Editing a minibinder against a mycobacterial deazaflavin-dependent oxidoreductase

The starting design is an 88-residue minibinder that lays its first helix, a long loop and the start of a strand across its target, a deazaflavin-dependent oxidoreductase (nitroreductase family) from an unclassified Mycobacterium. Nothing here is measured in a lab: both the structures and the effects of edits are computed.

Target: MAGSKYWYTALLRHTGRRSGKSYATPLMAMRVRDGFLIALPYGTNVDWLRNVQVAGRASLQLRGQTYEVADPVIVDPATALPQLSATMRNAIRWLGVKNYLKLRRASTAITSAPGFPFDSA

Starting design: MSKEKLKEYLKMLMEGLKHFDDFDPDVIIQVPTPLGVAILAEEIPGENGKPKLRFVVKDADGKVVLKSEDVEEAADKFLELLEEALSQ

Predicted structure:
């Protein structure tokens, strides 16, 4: 991997839709202009993804920062890869992942008038 | 994704977790699969009251088969169990 091997590890917090328990799923998250792309090496049939899709929102911790994220959308590589830097595309192409989750950063001022946490941090 | 690529992916995730330092004890940290095989992370006591991580590998039936602080060992066991589950 280009850069530090810990650069991409994130924790996505979500709530079990049946149990109500709190989970954190370690995953590869890549920052893009308006949010994050998350590699889905096991495809889309996993419980954490359903929990996020049902809630429509989640909390993502990456490189010491916590982001509120929203509007989950499953995208293919043709949609995902152009959003990545050339360096990131080269790094992730090796993995051969066929599905990505796009999450929009909720702190992009769409839902906040003043002082959204990421803007004031 | 080949087995070797998946192992490197898992090792990256698990090693990266060691750089997180504010785990909520009520939050379950896990990498599940559709086949029930999973790897979890838990905090254990470390030096001078500073916690460290131990990885817990569960088989397809939810049984714990390994607890290890060693990322390589945990990843190897996880992939072994995943292959067994796929070959059923």
């Amino acid at each position: 991997m280009a850069g530090s091997k810990y650069w991409y590890t994130a924790l996505l917090r979500h709530t079990g839709r049946r149990s109500g328990k709190s989970y954190a799923t370690p995953l590869m998250a890549m920052r893009v202009r308006d949010g994050f792309l998350i590699a889905l090496p096991y495809g889309t049939n996993v419980d954490w993804l359903r929990n996020v899709q049902v809630a429509g929102r989640a909390s993502l911790q990456l490189r010491g920062q916590t982001y509120e994220v929203a509007d989950p959308v499953i995208v293919d590589p043709a949609t995902a890869l152009p959003q990545l830097s050339a360096t990131m595309r080269n790094a992730i192409r090796w993995l051969g992942v066929k599905n990505y989750l796009k999450l929009r950063r909720a702190s992009t001022a769409i839902t906040s008038a003043p002082g959204f946490p990421f803007d004031s941090a | 994704m080949s087995k070797e690529k998946l192992k490197e992916y898992l090792k990256m995730l698990m090693e990266g977790l060691k750089h997180f330092d504010d785990f909520d004890p009520d939050v379950i940290i896990q990498v599940p699969t559709p086949l029930g095989v999973a790897i979890l992370a838990e905090e254990i006591p470390g030096e001078n009251g500073k916690p460290k991580l131990r990885f817990v590998v569960k088989d397809a039936d939810g049984k714990v088969v390994l607890k290890s602080e060693d990322v390589e060992e945990a990843a190897d066991k996880f992939l072994e169990l995943l292959e067994e589950a796929l070959s059923q």

The binder's first helix rests on a largely hydrophobic surface that includes target Pro26, Met28, Pro41, Tyr42, Trp94 and Leu95. In the loop, binder Phe20 covers target Thr9, Ala10, Leu11 and Gln61, while binder Ile28 and Gln30 pair with the target backbone along Ser22 to Ala24. Edits are always in the binder. Each candidate is built from and compared with the parent sequence, meaning the best design so far.

1. After Glu8→Leu, Tyr9→His and Gly16→Pro, the predicted affinity is much lower. In the parent sequence, Glu8 leans on target Trp94 and Tyr9 on target Met28, Pro41 and Leu95. The candidate cannot be placed reliably. Histidine offers less hydrophobic surface than tyrosine, and proline may break the helix.

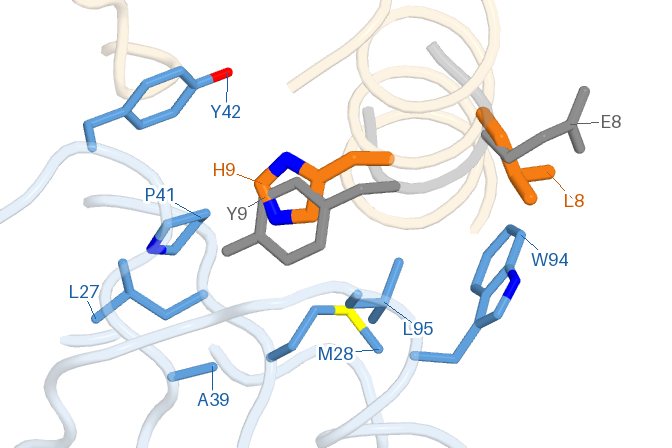
Tyr9→His and Glu8→Leu near target Met28, Pro41 and Trp94, with old side chains gray, new ones orange and target residues blue. Only one of the repeated predictions is pictured each time, with dashes for its possible hydrogen bonds; only those that persist from model to model count as bonds in the text.

2. Put simply, Met1→Leu, Leu10→Trp and Phe23→Val are predicted to make the binder stick far less tightly. Leu1 adds target Gly96 and Val97 to its neighbours, and Trp10 hydrogen-bonds to target Tyr42. However, the smaller Val23 lets go of target Leu11, and binder Glu15 leaves target Tyr6. These losses, or strain from the bulky tryptophan, may outweigh the additions.

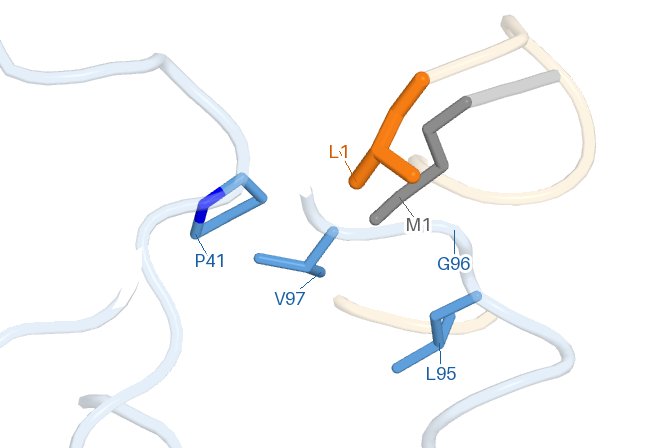
Met1→Leu beside target Pro41, Leu95, Gly96 and Val97.

3. The computed binding call for Gly16→Arg, Phe20→Thr and Phe23→Lys is a large loss. No dependable pose emerges. Both phenylalanines lie on target Leu11 in the parent sequence, so polar replacements probably leave that hydrophobic spot uncovered. Arginine may also crowd a space that suits glycine.

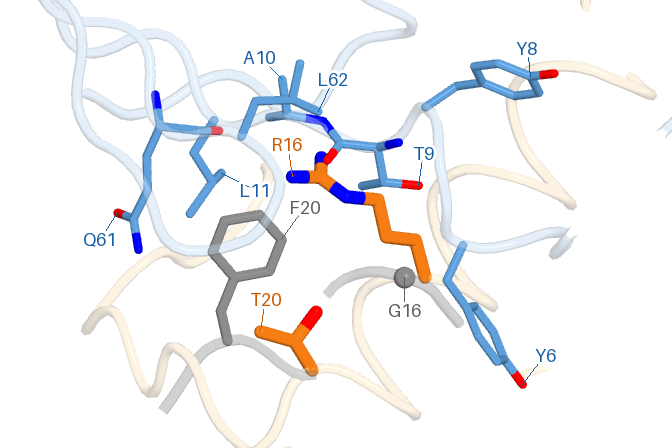
Phe20→Thr and Gly16→Arg, overlaid on the parent pose, near target Tyr6, Thr9 and Leu11.

4. In the prediction, Lys5→Arg, Phe20→Tyr and Val27→Phe seem to diminish affinity. Arg5 keeps the lysine's contacts, and Phe27 additionally reaches target Arg13. Tyr20 trades packing against target Thr9 and Ala10 for hydrogen bonds to the backbone of target Thr9 and Gln61. Burying a hydroxyl may cost more than those bonds repay, but the contacts give no clear cause.

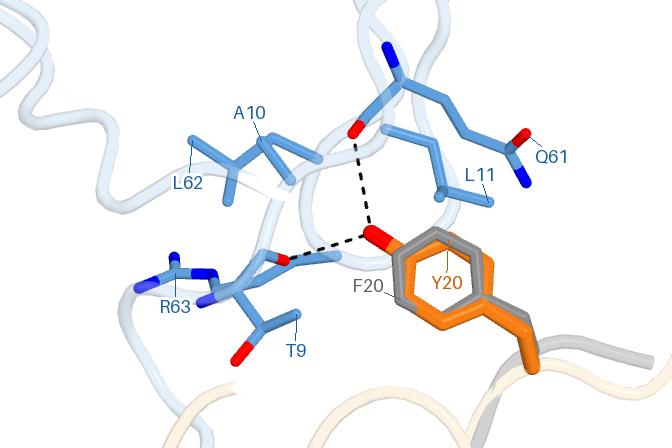
Phe20→Tyr among target Thr9, Ala10, Leu11 and Gln61.

5. Swapping in Leu82→Val is expected to leave a much weaker binder. Leu82, in the second helix, only grazes target Tyr42, and valine makes no lasting contact. So small a contact hardly explains the drop. Valine, which is shorter and less suited to helices, may disturb the binder's own fold.

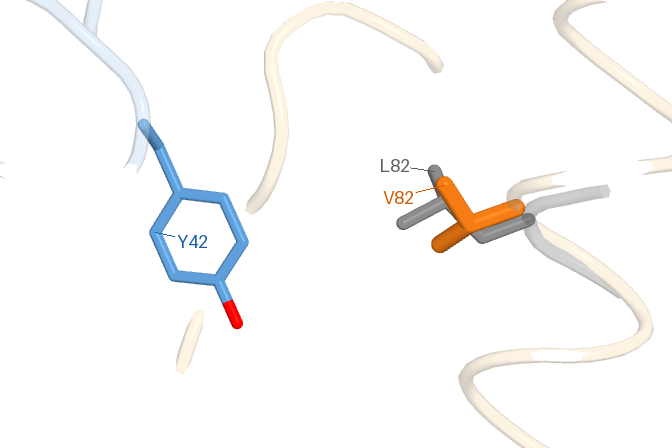
Leu82→Val near target Tyr42.

6. Judged against the parent sequence, the candidate with Leu17→Tyr, Phe20→Trp and Ile29→Leu has a far looser predicted hold. Its placement is uncertain. The original residues cluster over target Leu11 and Pro26, where two larger aromatic side chains may not fit.

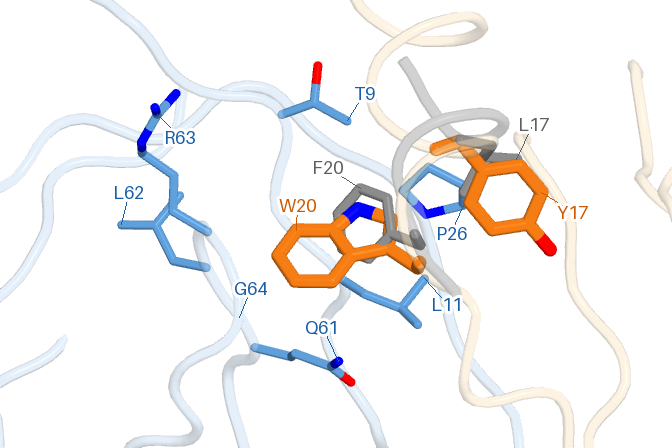
Phe20→Trp and Leu17→Tyr around target Leu11, Pro26 and Gln61.

7. After Glu15→Lys, Ile28→Val and Pro32→Glu, the modelled affinity is much lower. In the parent sequence, Glu15 touches target Tyr6, Ile28 lies along target Lys21 and Tyr23, and Pro32 skims target Tyr42 and Trp48. The altered charges or the shorter valine could be responsible, but without a trustworthy pose the cause stays open.

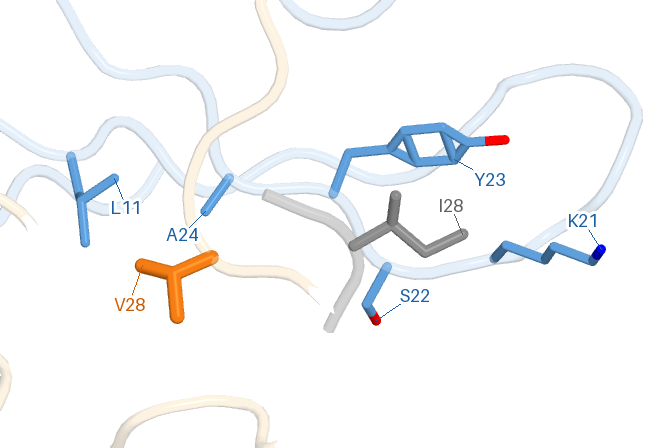
Ile28→Val, overlaid on the parent pose, along target Lys21, Ser22, Tyr23 and Ala24.

8. Lys5→Tyr, Leu6→Phe and Phe20→Met make the modelled binder stick far less tightly. Tyr5 loses the hydrogen bond to the backbone of target Trp94, and position 6 shifts from target Tyr42 to Pro41. Met20 keeps target Leu11 and Gln61 but drops Thr9 and Ala10, suggesting that a flat ring covers this patch better than a flexible chain.

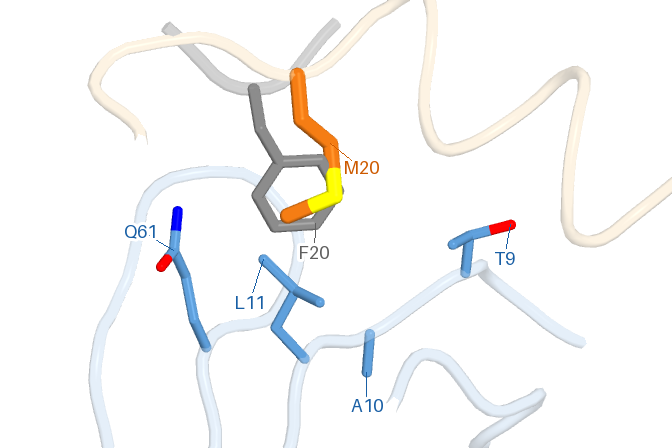
Phe20→Met against target Thr9, Ala10, Leu11 and Gln61.

9. The binding prediction for Tyr9→Leu, Met12→Glu and Leu13→Asn is a large loss. All three original helix residues touch target Met28, and the candidate finds no convincing pose. A charge and an amide are probably poor partners for that hydrophobic side chain.

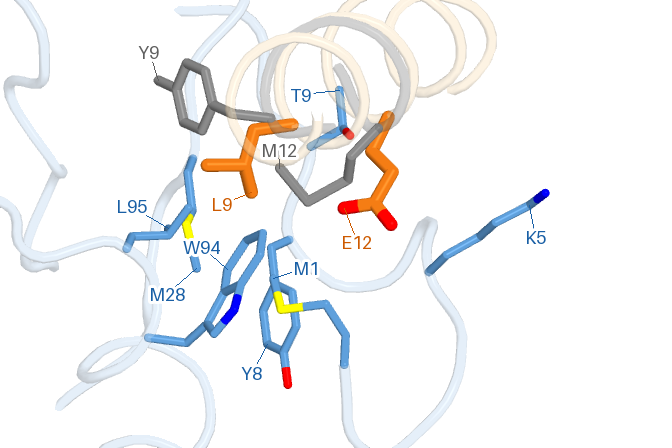
Tyr9→Leu and Met12→Glu, overlaid on the parent pose, near target Tyr8, Met28 and Leu95.

10. Leu6→Ile, Leu13→Tyr and His19→Phe seem to diminish predicted affinity sharply. The original residues meet target Tyr42, the target's Pro26 to Met28 stretch, and target Tyr6, respectively. Tyrosine may be too large for the space Leu13 fills, though the pose is too doubtful to confirm this.

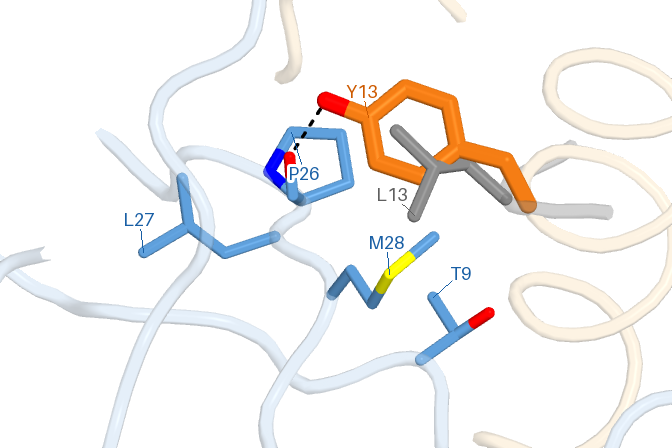
Leu13→Tyr facing target Pro26, Leu27 and Met28.

11. Swapping in Met1→Trp is predicted to leave an about equally good binder. Trp1 keeps target Pro41 and Leu95, adds Val97, and hydrogen-bonds to the target backbone at Leu95 and Gly96. The pose shifts, however, and binder Lys5 and Glu8 leave target Trp94. Gains and losses appear to cancel, and the starting design remains the parent sequence.

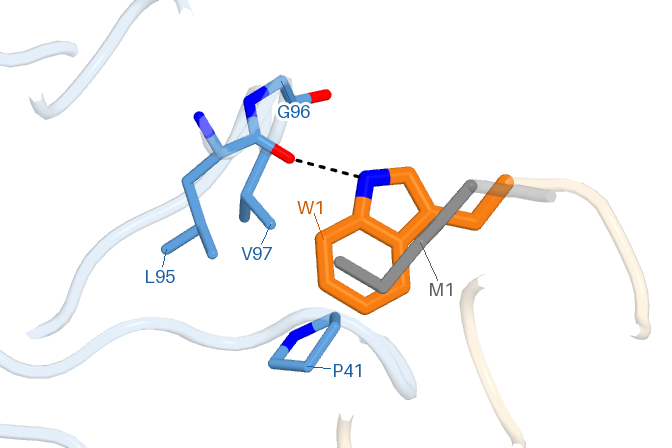
Met1→Trp beside target Pro41, Leu95, Gly96 and Val97.

12. Against the parent sequence, the candidate with Glu8→Lys, Met12→Ile and Pro32→Gln has a firmer predicted hold. Lys8 has no steady grip on target Trp94, and Ile12 keeps target Met28 while giving up Tyr8 and Thr9. On the strand, Gln32 hydrogen-bonds to both the backbone and the side chain of target Asp47, whereas proline has no hydrogen to donate. That is a plausible source of the gain, though it is not isolated. All three edits carry forward.

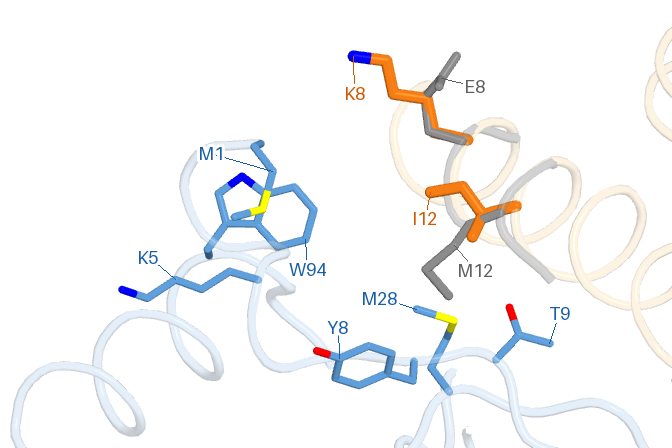
Met12→Ile and Glu8→Lys near target Tyr8, Thr9, Met28 and Trp94.

13. After Lys5→Tyr, Phe23→Met and Val31→Leu, the computed affinity is much lower. The candidate has no reliable placement. In the parent sequence, Lys5 bonds to the backbone of target Trp94, Phe23 brushes target Leu11, and Val31 sits against target Pro26 and Tyr42. Tyrosine may forfeit the lysine's bond, as it does in candidate 8.

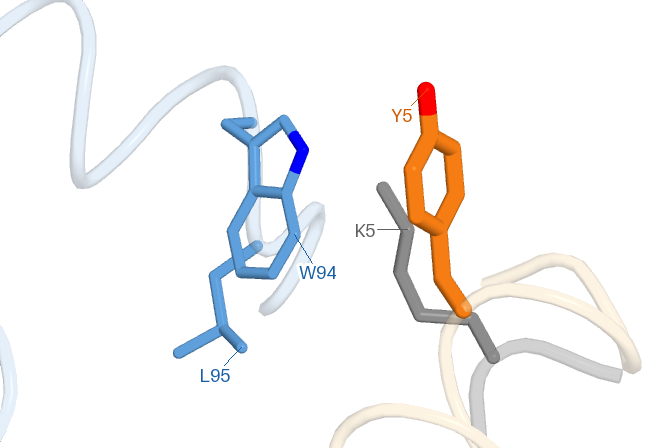
Lys5→Tyr next to target Trp94 and Leu95.

14. Put simply, Leu6→Val, Leu17→Trp and Pro34→Ile are expected to make the binder stick far less tightly. Val6 stays on target Tyr42, position 17 moves from target Pro26 to Leu11, and Ile34 keeps target Tyr42 and Val46 but loses Asn45. Binder Gln32 also loses its hydrogen bonds to target Asp47, perhaps because the bulky tryptophan displaces the loop and strand.

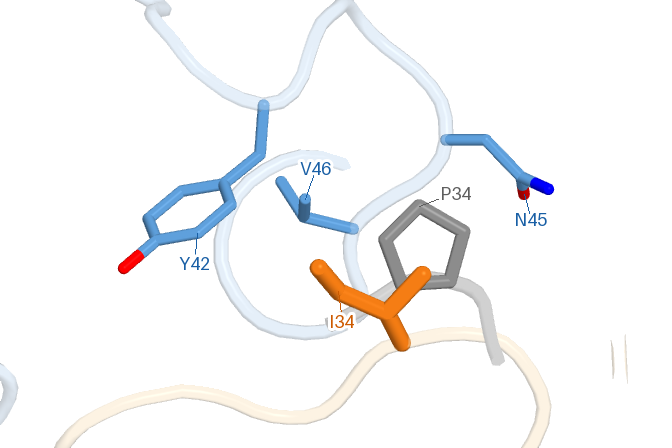
Pro34→Ile by target Tyr42, Asn45 and Val46.

15. The computed binding call for Val27→Glu is a gain. In the loop, valine lies against target Ser22, Tyr23 and Ala24. Glutamate keeps the last of these and forms a salt bridge with target Arg13. This lone edit earns the credit, probably through that charge pairing, and joins the parent sequence.

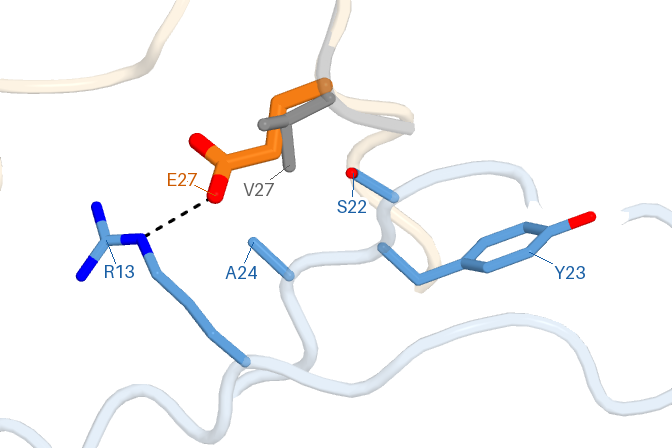
Val27→Glu with target Arg13, Ser22, Tyr23 and Ala24.

16. Val31→Pro, Thr33→Ser and Pro34→Ile seem to enhance predicted affinity. Pro31 stays on target Pro26 and may stiffen the loop. Where Thr33 bonds only to the backbone of target Asp47, Ser33 pairs backbone to backbone and also bonds to its side chain. Position 34 moves from target Tyr42 to Asn45 and Val46. Pro34→Ile also appears in candidate 14, so its own worth is unsettled. All three edits carry forward.

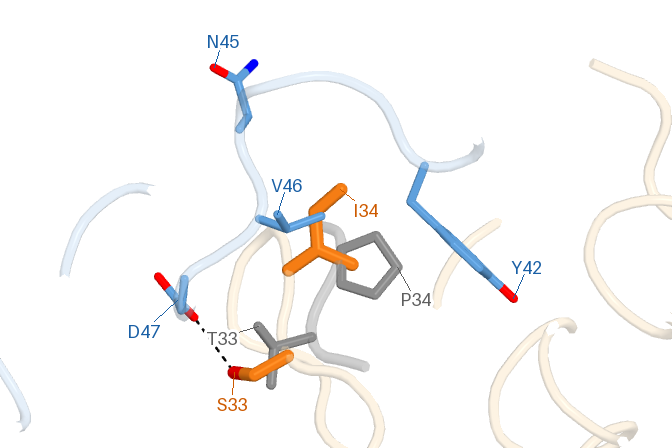
Pro34→Ile and Thr33→Ser beside target Tyr42, Asn45, Val46 and Asp47.

17. Swapping in Leu6→Ile, Gly16→Ala and Gln32→Met is predicted to leave a much weaker binder. Ala16 settles on target Thr9, but Ile6 loses target Pro41 and a hydrogen bond to target Tyr42. Met32 gives up target Tyr42 and Val46, and binder Phe78 and Leu79 also leave that tyrosine. Thinner packing around its ring is a likely cause.

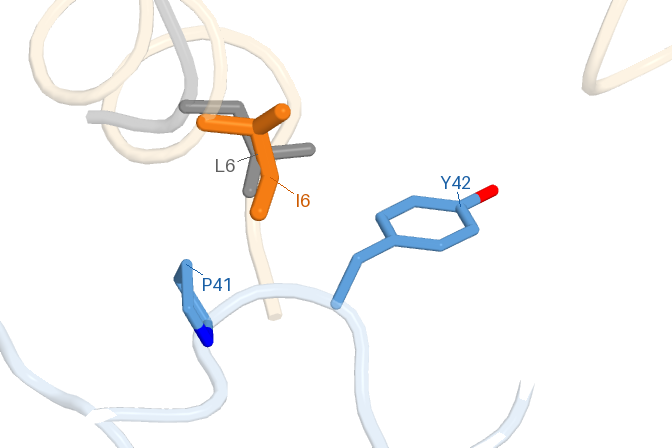
Leu6→Ile against target Pro41 and Tyr42.

The best design overall is candidate 16, predicted to bind far better than the start, with a confidently modelled interface. It carries Glu8→Lys, Met12→Ile, Val27→Glu, Val31→Pro, Pro32→Gln, Thr33→Ser and Pro34→Ile.

Final design: MSKEKLKKYLKILMEGLKHFDDFDPDEIIQPQSILGVAILAEEIPGENGKPKLRFVVKDADGKVVLKSEDVEEAADKFLELLEEALSQ

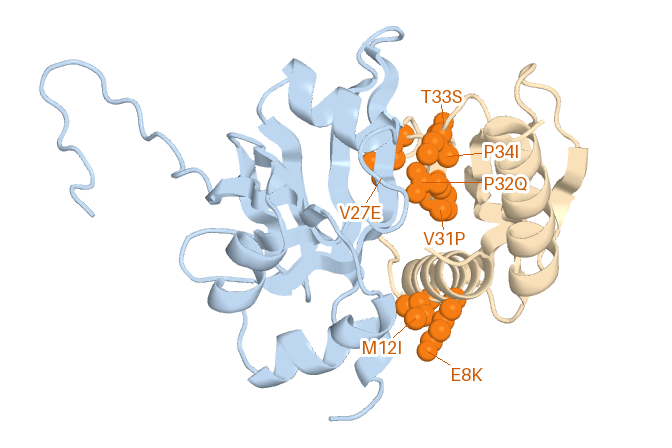
The whole final complex, with the target pale blue, the binder pale orange and side chains that differ from the start as orange spheres.

The predictions favor a binder that keeps its hydrophobic footprint and adds well-placed polar partners. On the helix, that means Leu6, Tyr9, Leu13 and Leu17 over the target's Pro26 to Met28 stretch, Pro41 and Tyr42, with a hydrogen-bond donor at position 5 for the backbone of target Trp94. In the loop, they favor phenylalanines at 20 and 23 over target Leu11, backbone pairing through Ile28 and Gln30, and an acid at 27 facing target Arg13. On the strand, they favor a small polar residue at 33 for target Asp47, while binder Gln32, Phe78, Leu79 and Leu82 surround target Tyr42.

The predictions disfavor candidates that put polar residues on the hydrophobic patches, larger aromatics at binder positions 13, 17 or 20, tyrosine at 5, or valine at 82. Only the edits at positions 1, 27 and 82 are tested alone, so the other preferences are inferred from grouped edits.